# Reading side-chain swaps in a minibinder for a DivIVA domain-containing protein

The target is a DivIVA domain-containing protein from Microbacterium.

Target sequence: MRSGDIRLKQFGEGPTGLFRFFSERFQADEVDEFLEQCARSLEAGERGFANAPLRGDDIVVKQFRYTRVGRGYDPDEVDDYLDEIVVALREYEMPTEAAEA

Starting binder: SIAERLLTGLRAALAAVRSSPGRDSTDGQLLGLFVERTIAAVLYTVDNAGRFSEDAVERRYAHYARRLDKARRRLREFLPRVAQ

Predicted structure:
């Protein structure tokens, strides 16, 4: 996974029709903003910069607002993708078992 | 409560992943993060329930229950099978 992949990622917007009323969708603007921070953090790792805005642990704890108005993303797709980003980002931060022992 | 049941199931799932011989594989790391992030989300919802309507809290827990079910399915595939 590379930072460019994150910037190209597209999510489903969840159920249509009457089920939109009951759908649990993450606010798309908040997800988009956070994913840009993820992409910058992964890019910093790729380039060897020390200025990554996020660590993997910041992604693990991130919570998004649900939305009934505007664009929303499927929570399962977003959550699954964030897990992949954490794995990729942690490869640059330090392996837990090797680096600081 | 729903939150307590979710946390009990999620923590058991995380412990199962972390005790397995494959815990450091790509699949083991992804499954561990899936569970760990879900635990964080449940705890956040508990700590912030006063900021949400009861209906919004219920929808959040329904989402986390689906993630727990998915984690349990992934665990059956991930862990060595017990002979019948």
């Amino acid at each position: 996974m590379r930072s460019g992949d994150i910037r190209l990622k597209q999510f489903g917007e969840g159920p249509t029709g009457l089920f939109r009323f009951f759908s649990e969708r993450f606010q798309a603007d908040e997800v988009d903003e956070f994913l840009e921070q993820c992409a910058r953090s992964l890019e910093a790792g790729e380039r060897g910069f020390a200025n990554a805005p996020l660590r993997g642990d910041d992604i693990v704890v991130k919570q998004f607002r649900y939305t009934r108005v505007g664009r929303g993303y499927d929570p399962d797709e977003v959550d699954d993708y964030l897990d992949e980003i954490v794995v990729a980002l942690r490869e640059y931060e330090m392996p837990t078992e090797a680096a600081e022992a | 409560s729903i939150a307590e049941r979710l946390l009990t199931g999620l923590r058991a799932a995380l412990a199962a992943v972390r005790s397995s011989p494959g815990r450091d594989s790509t699949d083991g790391q992804l499954l561990g993060l899936f569970v760990e992030r879900t635990i964080a989300a449940v705890l956040y919802t508990v700590d912030n329930a006063g900021r949400f309507s009861e209906d919004a809290v219920e929808r959040r827990y329904a989402h986390y229950a689906r993630r727990l079910d998915k984690a349990r399915r992934r665990l059956r595939e991930f862990l060595p099978r017990v002979a019948q």

All structures and binding outcomes here are computer predictions, not measurements.

## 1. Y44H

The swap Y44H, in the binder's second helix, is predicted to be harmless but no help. Histidine rests against target Gln63 as tyrosine does, so either ring seems to serve. Binder Arg37 loses its hydrogen bond to the backbone of target Lys62. The starting design remains the baseline, the best design so far.

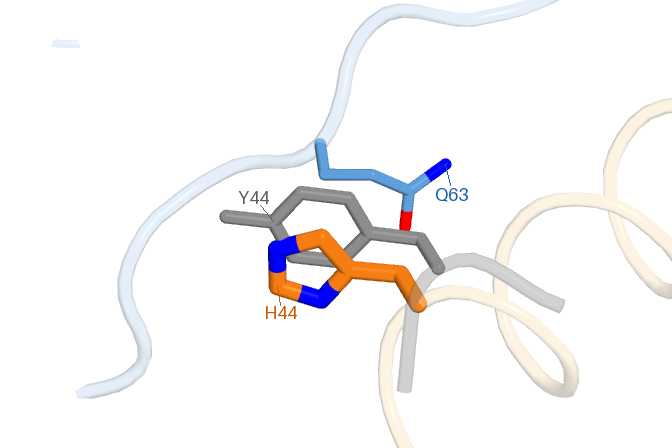
Y44H beside target Gln63, with the old side chain in gray, the new one in orange and target residues in blue. These views use one predicted model apiece and draw its polar contacts as dashes; a bond that most other predictions lack is treated as absent in the text.

## 2. T26R

With T26R, also in the second helix, the binder is predicted to bind better. Threonine has no lasting contact with the target, while the longer arginine just reaches target Glu84 and Val87. Binder Phe34 also gains a backbone hydrogen bond to target Asp83. Positive charge may suit this acidic stretch, although no salt bridge appears. This variant becomes the baseline.

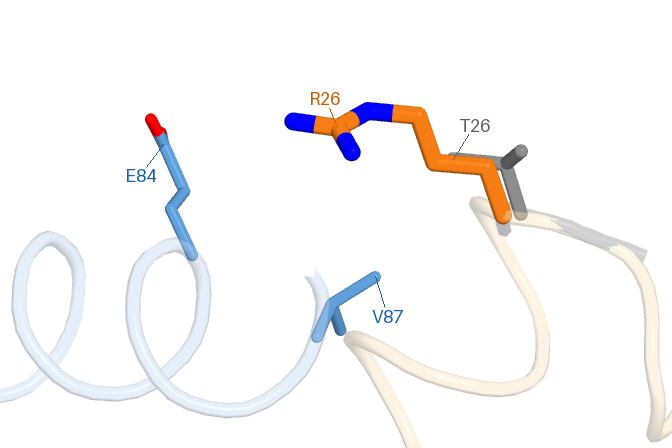
T26R with target Glu84 and Val87.

## 3. L30F

L30F, a turn further along, makes a poorer predicted binder. Binder Leu30 nestles against target Asp83, Glu84 and Val87. With phenylalanine the complex cannot be placed reliably, so its contacts are unknown, but a rigid ring may fit poorly against this target helix. Leucine stays.

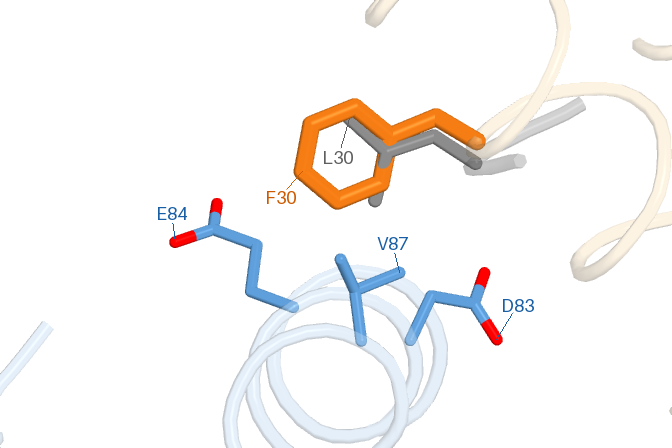
L30F with target Asp83, Glu84 and Val87.

## 4. R37N and Y44H

Together, R37N and Y44H are computed to be unfavorable, and the docking becomes uncertain. In the baseline, binder Arg37 hydrogen-bonds to the backbone of target Ile59, Val60 and Lys62, leans on Val60 and forms a salt bridge with Asp79. Asparagine has neither that reach nor the charge. Since Y44H alone was neutral earlier, R37N is the likelier cause. Neither swap is kept.

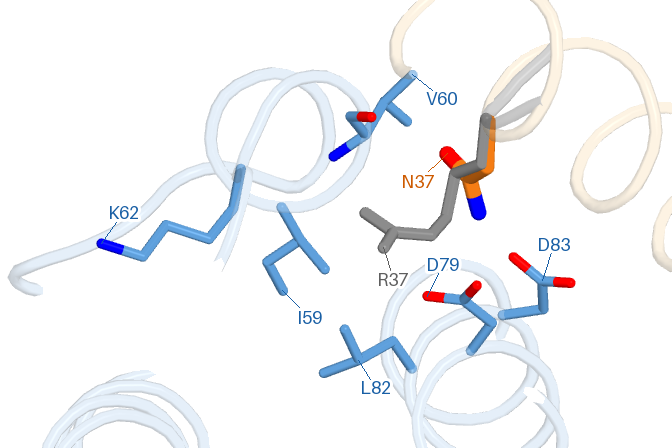
R37N, laid onto the earlier design's pose, with target Ile59, Val60, Lys62 and Asp79.

## 5. L30A and F34Y

The variant carrying L30A and F34Y is predicted to bind worse. Alanine only grazes target Val87, giving up leucine's broad contact. Tyrosine lies against target Asp83 but lacks Phe34's backbone hydrogen bond. Other contacts along the second helix also lapse: binder Gln29 with target Val87, binder Leu33 with target Asp83, and binder Arg37 with the backbone of target Val60. The helix seems less well seated, though the blame cannot be divided. The baseline stands.

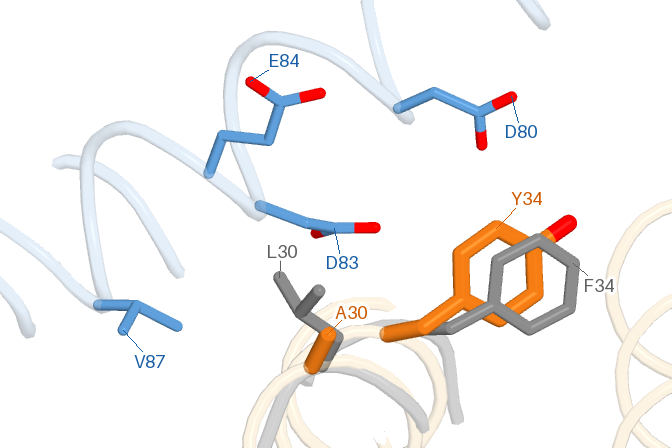
L30A and F34Y with target Asp83, Glu84 and Val87.

## 6. Y44R and R60L

Pairing Y44R with R60L, in the third helix, is predicted to be harmful. In the baseline, binder Tyr44 touches target Gln63 and binder Arg60 lies against target Tyr66, both in a target loop. The variant yields no dependable arrangement, so either swap, or the combination, could be responsible. It is set aside.

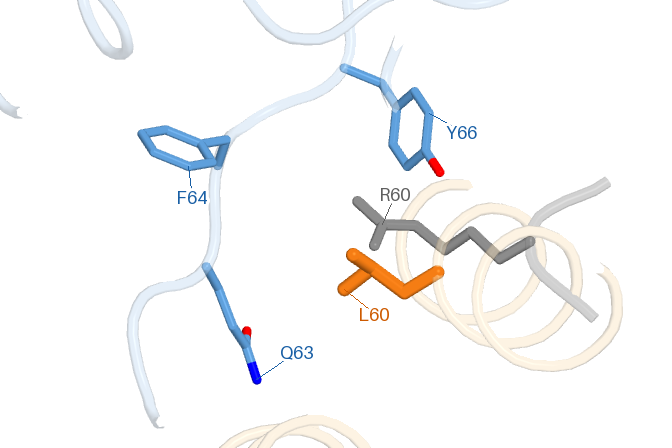
R60L with target Gln63, Phe64 and Tyr66.

## 7. R60M

On its own, R60M is computed to be unfavorable. Methionine gives up arginine's contact with target Tyr66 and merely brushes target Gln63. Elsewhere the contacts reshuffle: binder Leu33 gains target Val87, and binder His63 and Arg67 bond to target Asp79 and Asp83, respectively. However, binder Gln29 lets go of target Val87, and binder Leu30 and Phe34 lose their links to target Asp83. The gains apparently fall short of the losses, and the baseline is unchanged.

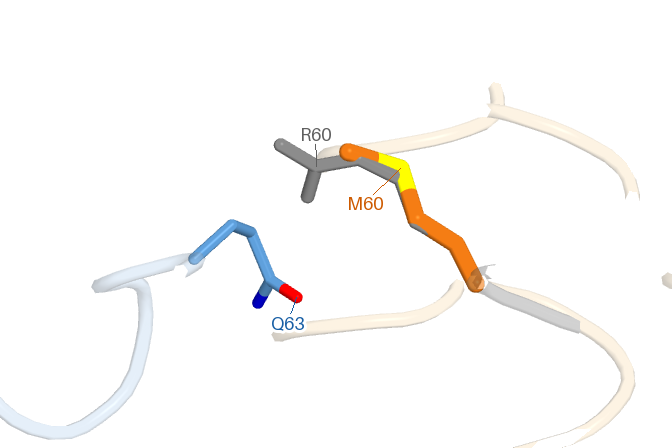
R60M with target Gln63, the old binder laid onto the new pose.

## 8. R37L and H63Q

R37L with H63Q gives a much poorer predicted binder, with no trustworthy placement on the target. Leucine's side chain can supply neither the hydrogen bonds nor the salt bridge of binder Arg37. Binder His63, in the third helix, only skims target Tyr66, Pro75 and Asp76, so losing the arginine plausibly matters more, though the swaps are not separated. Both are dropped.

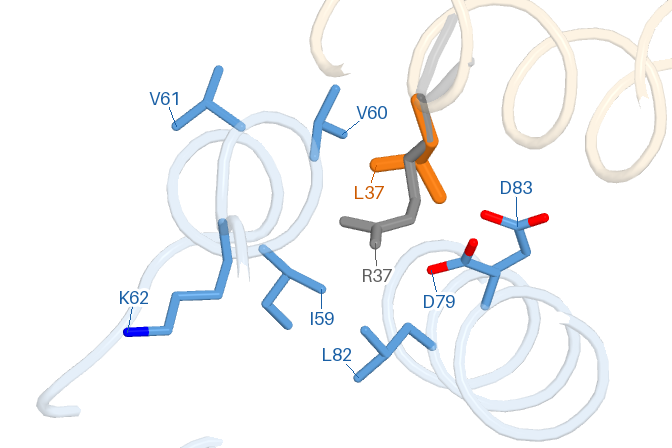
R37L, laid onto the earlier design's pose, with target Ile59, Val60, Lys62 and Asp79.

## 9. R60L and H63R

With R60L and H63R, the binder is predicted to bind far better. Binder Leu60 keeps arginine's contact with target Tyr66 and adds target Glu24. Binder Arg63 turns histidine's glancing touch into packing on target Pro75 and salt bridges with Asp76 and Asp79, while binder Arg67 stops packing against that Asp79.

A long, positive side chain is a natural match for these aspartates. Still, neither swap is tested alone, and R60L has also appeared in an unfavorable pair, so the credit belongs to the combination. Both enter the baseline.

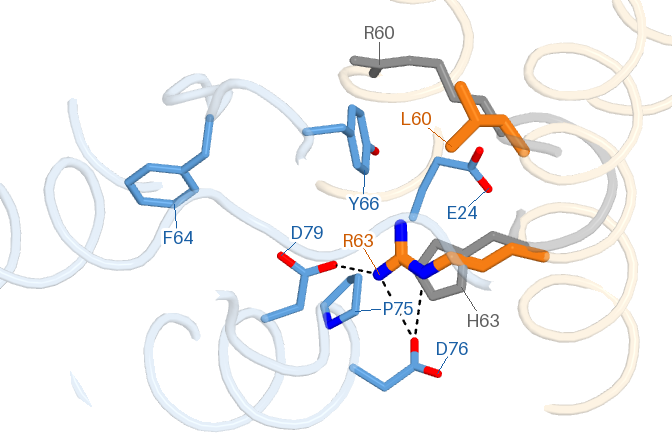
R60L and H63R with target Glu24, Tyr66, Pro75, Asp76 and Asp79.

## 10. R59K and R67L

Combining R59K and R67L in the third helix is predicted to be very harmful. Lysine loses binder Arg59's salt bridge with target Glu24 yet remains near the like charge of target Arg68. Leucine forfeits binder Arg67's salt bridges with target Asp76 and Asp79, and hardly reaches Asp76. A new bridge from binder Lys70 to target Asp80 apparently cannot compensate. Both arginines stay.

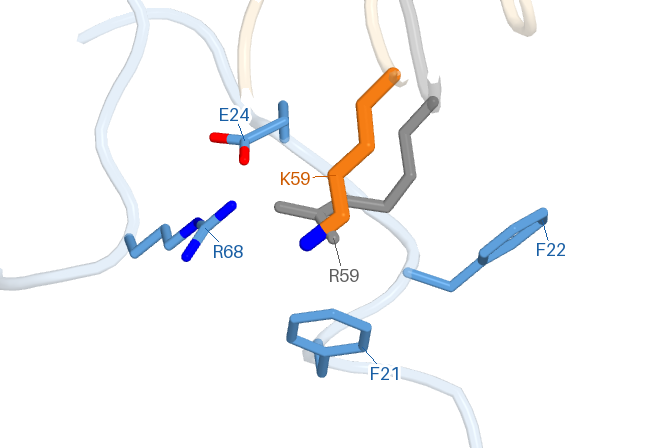
R59K with target Phe22, Glu24 and Arg68.

## 11. L33Q and F52P

L33Q in the second helix, plus F52P in the following loop, is computed to be strongly unfavorable. Glutamine retains leucine's contacts with target Asp83 and Val86, adds Val87 and hydrogen-bonds to Arg90, but it puts a polar group beside nonpolar valines. Proline loses phenylalanine's contact with target Tyr66 and may reshape the binder's loop.

Binder Leu60 also leaves target Tyr66, and binder Arg59 moves away from target Glu24 and Arg68. Target Arg90 gains a salt bridge with binder Glu36, but like charges approach too: binder Arg18 to target Arg90, and binder Glu36 to target Asp57. Added contacts need not mean a better design, and the baseline holds.

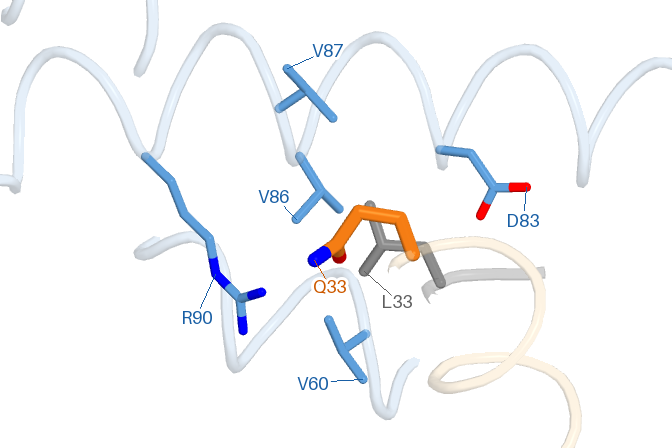
L33Q with target Asp83, Val86, Val87 and Arg90.

## 12. L30Y and L33H

The variant with L30Y and L33H is predicted to bind much worse, and its position on the target is unresolved. The binder's leucines normally cover target Asp83, Glu84, Val86 and Val87 between them. Polar rings probably suit that surface poorly in both shape and chemistry. The variant is discarded.

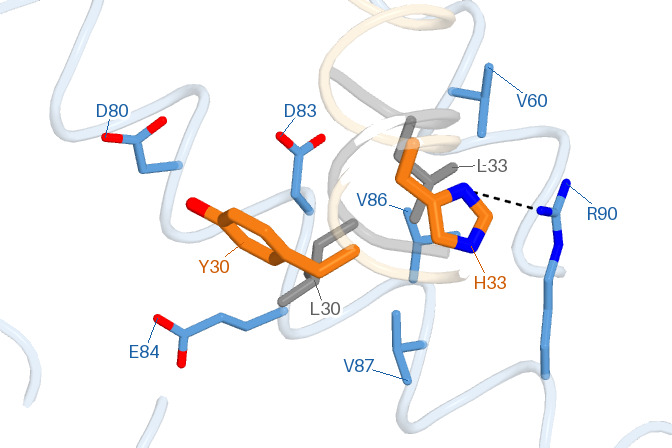
L30Y and L33H with target Asp83, Glu84, Val86 and Val87.

## 13. L33M

Even the conservative swap L33M produces a far poorer predicted binder. Methionine touches target Asp83 and Val86 just as leucine does, so the contacts do not explain the drop. Leucine's branched shape may matter, which would fit the other variants at this position. Binder Leu33 remains.

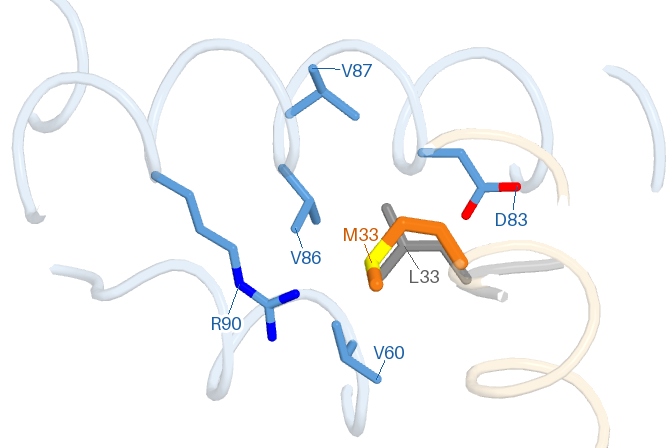
L33M with target Asp83 and Val86.

## 14. A12E and A40V

A12E in the first helix and A40V in the second are together predicted to be helpful. Binder position 12 has no persistent target contact with either side chain. Binder Ala40 only grazes target Val60 and Gln63, whereas valine settles against target Val61. That nonpolar contact is the likelier source of the gain, though an indirect effect of the glutamate is possible. Binder Arg67 loses its salt bridge to target Asp79. Both swaps join the baseline.

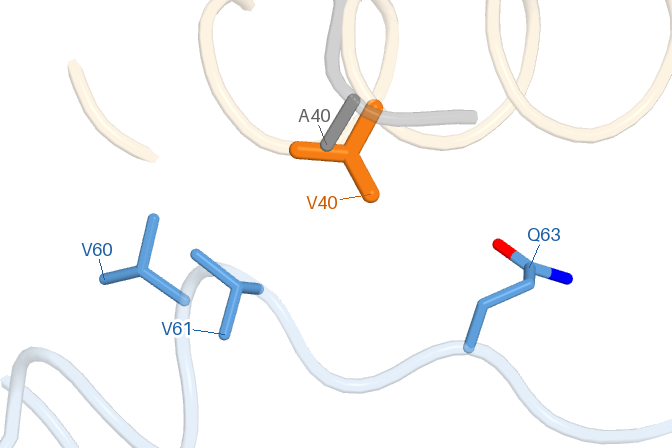
A40V with target Val60, Val61 and Gln63.

## 15. R63Q and V82L

R63Q with V82L, both in the third helix, is computed to be highly unfavorable. Neutral glutamine loses binder Arg63's salt bridges with target Asp76 and Asp79 and only brushes Pro75 and Asp76. Binder Arg67 regains target Asp79, while binder Gln29 loses target Val87. Binder position 82 makes no stable target contact before or after, so the missing arginine is the probable cause. Neither swap is adopted.

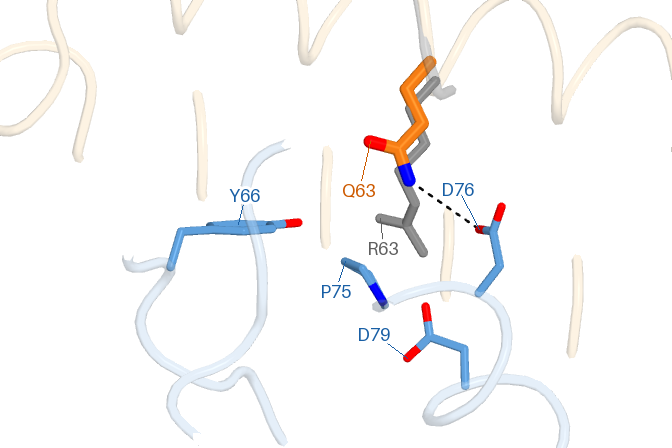
R63Q with target Pro75, Asp76 and Asp79.

## 16. F52K

With the loop swap F52K, the binder is predicted to bind about as well as the baseline. Lysine abandons phenylalanine's contact with target Tyr66, and binder Tyr44 and Tyr64 also lose touch with that residue. Binder Arg63 gains hydrogen bonds to target Tyr66 and the backbone of Pro75, perhaps offsetting the losses. The baseline keeps Phe52.

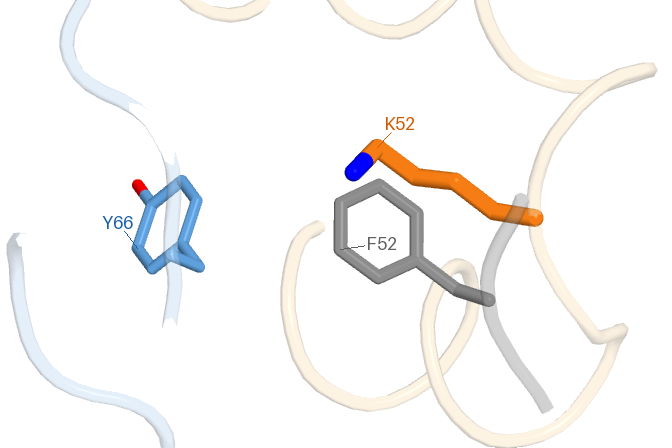
F52K with target Tyr66.

## What this target wants from a binder

The best design is variant 14, which carries A12E, T26R, A40V, R60L and H63R. It is predicted to bind far better than the starting design, with a confidently modelled interface.

Final binder: SIAERLLTGLREALAAVRSSPGRDSRDGQLLGLFVERTIVAVLYTVDNAGRFSEDAVERLYARYARRLDKARRRLREFLPRVAQ

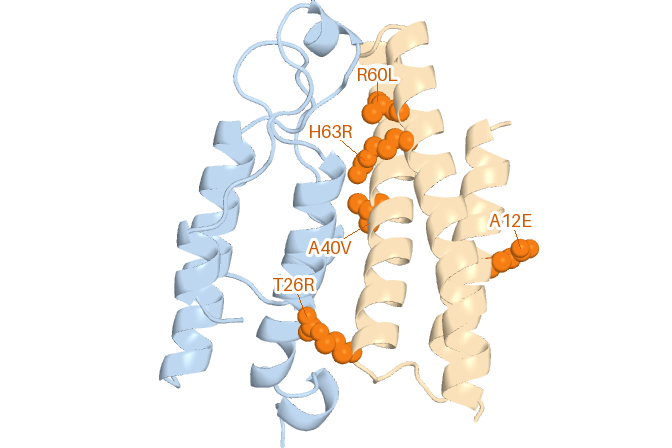
The final complex, with the target in pale blue, the binder in pale orange and side chains that differ from the start as orange spheres.

On the binder's second helix, the predictions favor leucines at 30 and 33, set against the target helix from Asp83 to Val87, and arginine at 26 nearby. They also favor binder Arg37, which ties the backbone of target Ile59, Val60 and Lys62 to target Asp79. A compact nonpolar residue at binder position 40 appears to suit target Val61.

On the third helix, they favor long, positive side chains facing the target's acids: binder Arg63 at Asp76 and Asp79, binder Arg67 at Asp76 and Asp80, and binder Arg59 at Glu24. Binder Leu60, alongside Arg63, fits against target Glu24 and Tyr66. Binder positions 44 and 52 are more forgiving, accepting histidine and lysine, respectively.

The predictions argue against rings or alanine at binder position 30, even a mild change at 33, methionine at 60, and uncharged replacements for the arginines at 37, 63 and 67. Much of this evidence comes from paired swaps, so the clearest single-position lessons are to keep both second-helix leucines and to prefer arginine over threonine at 26.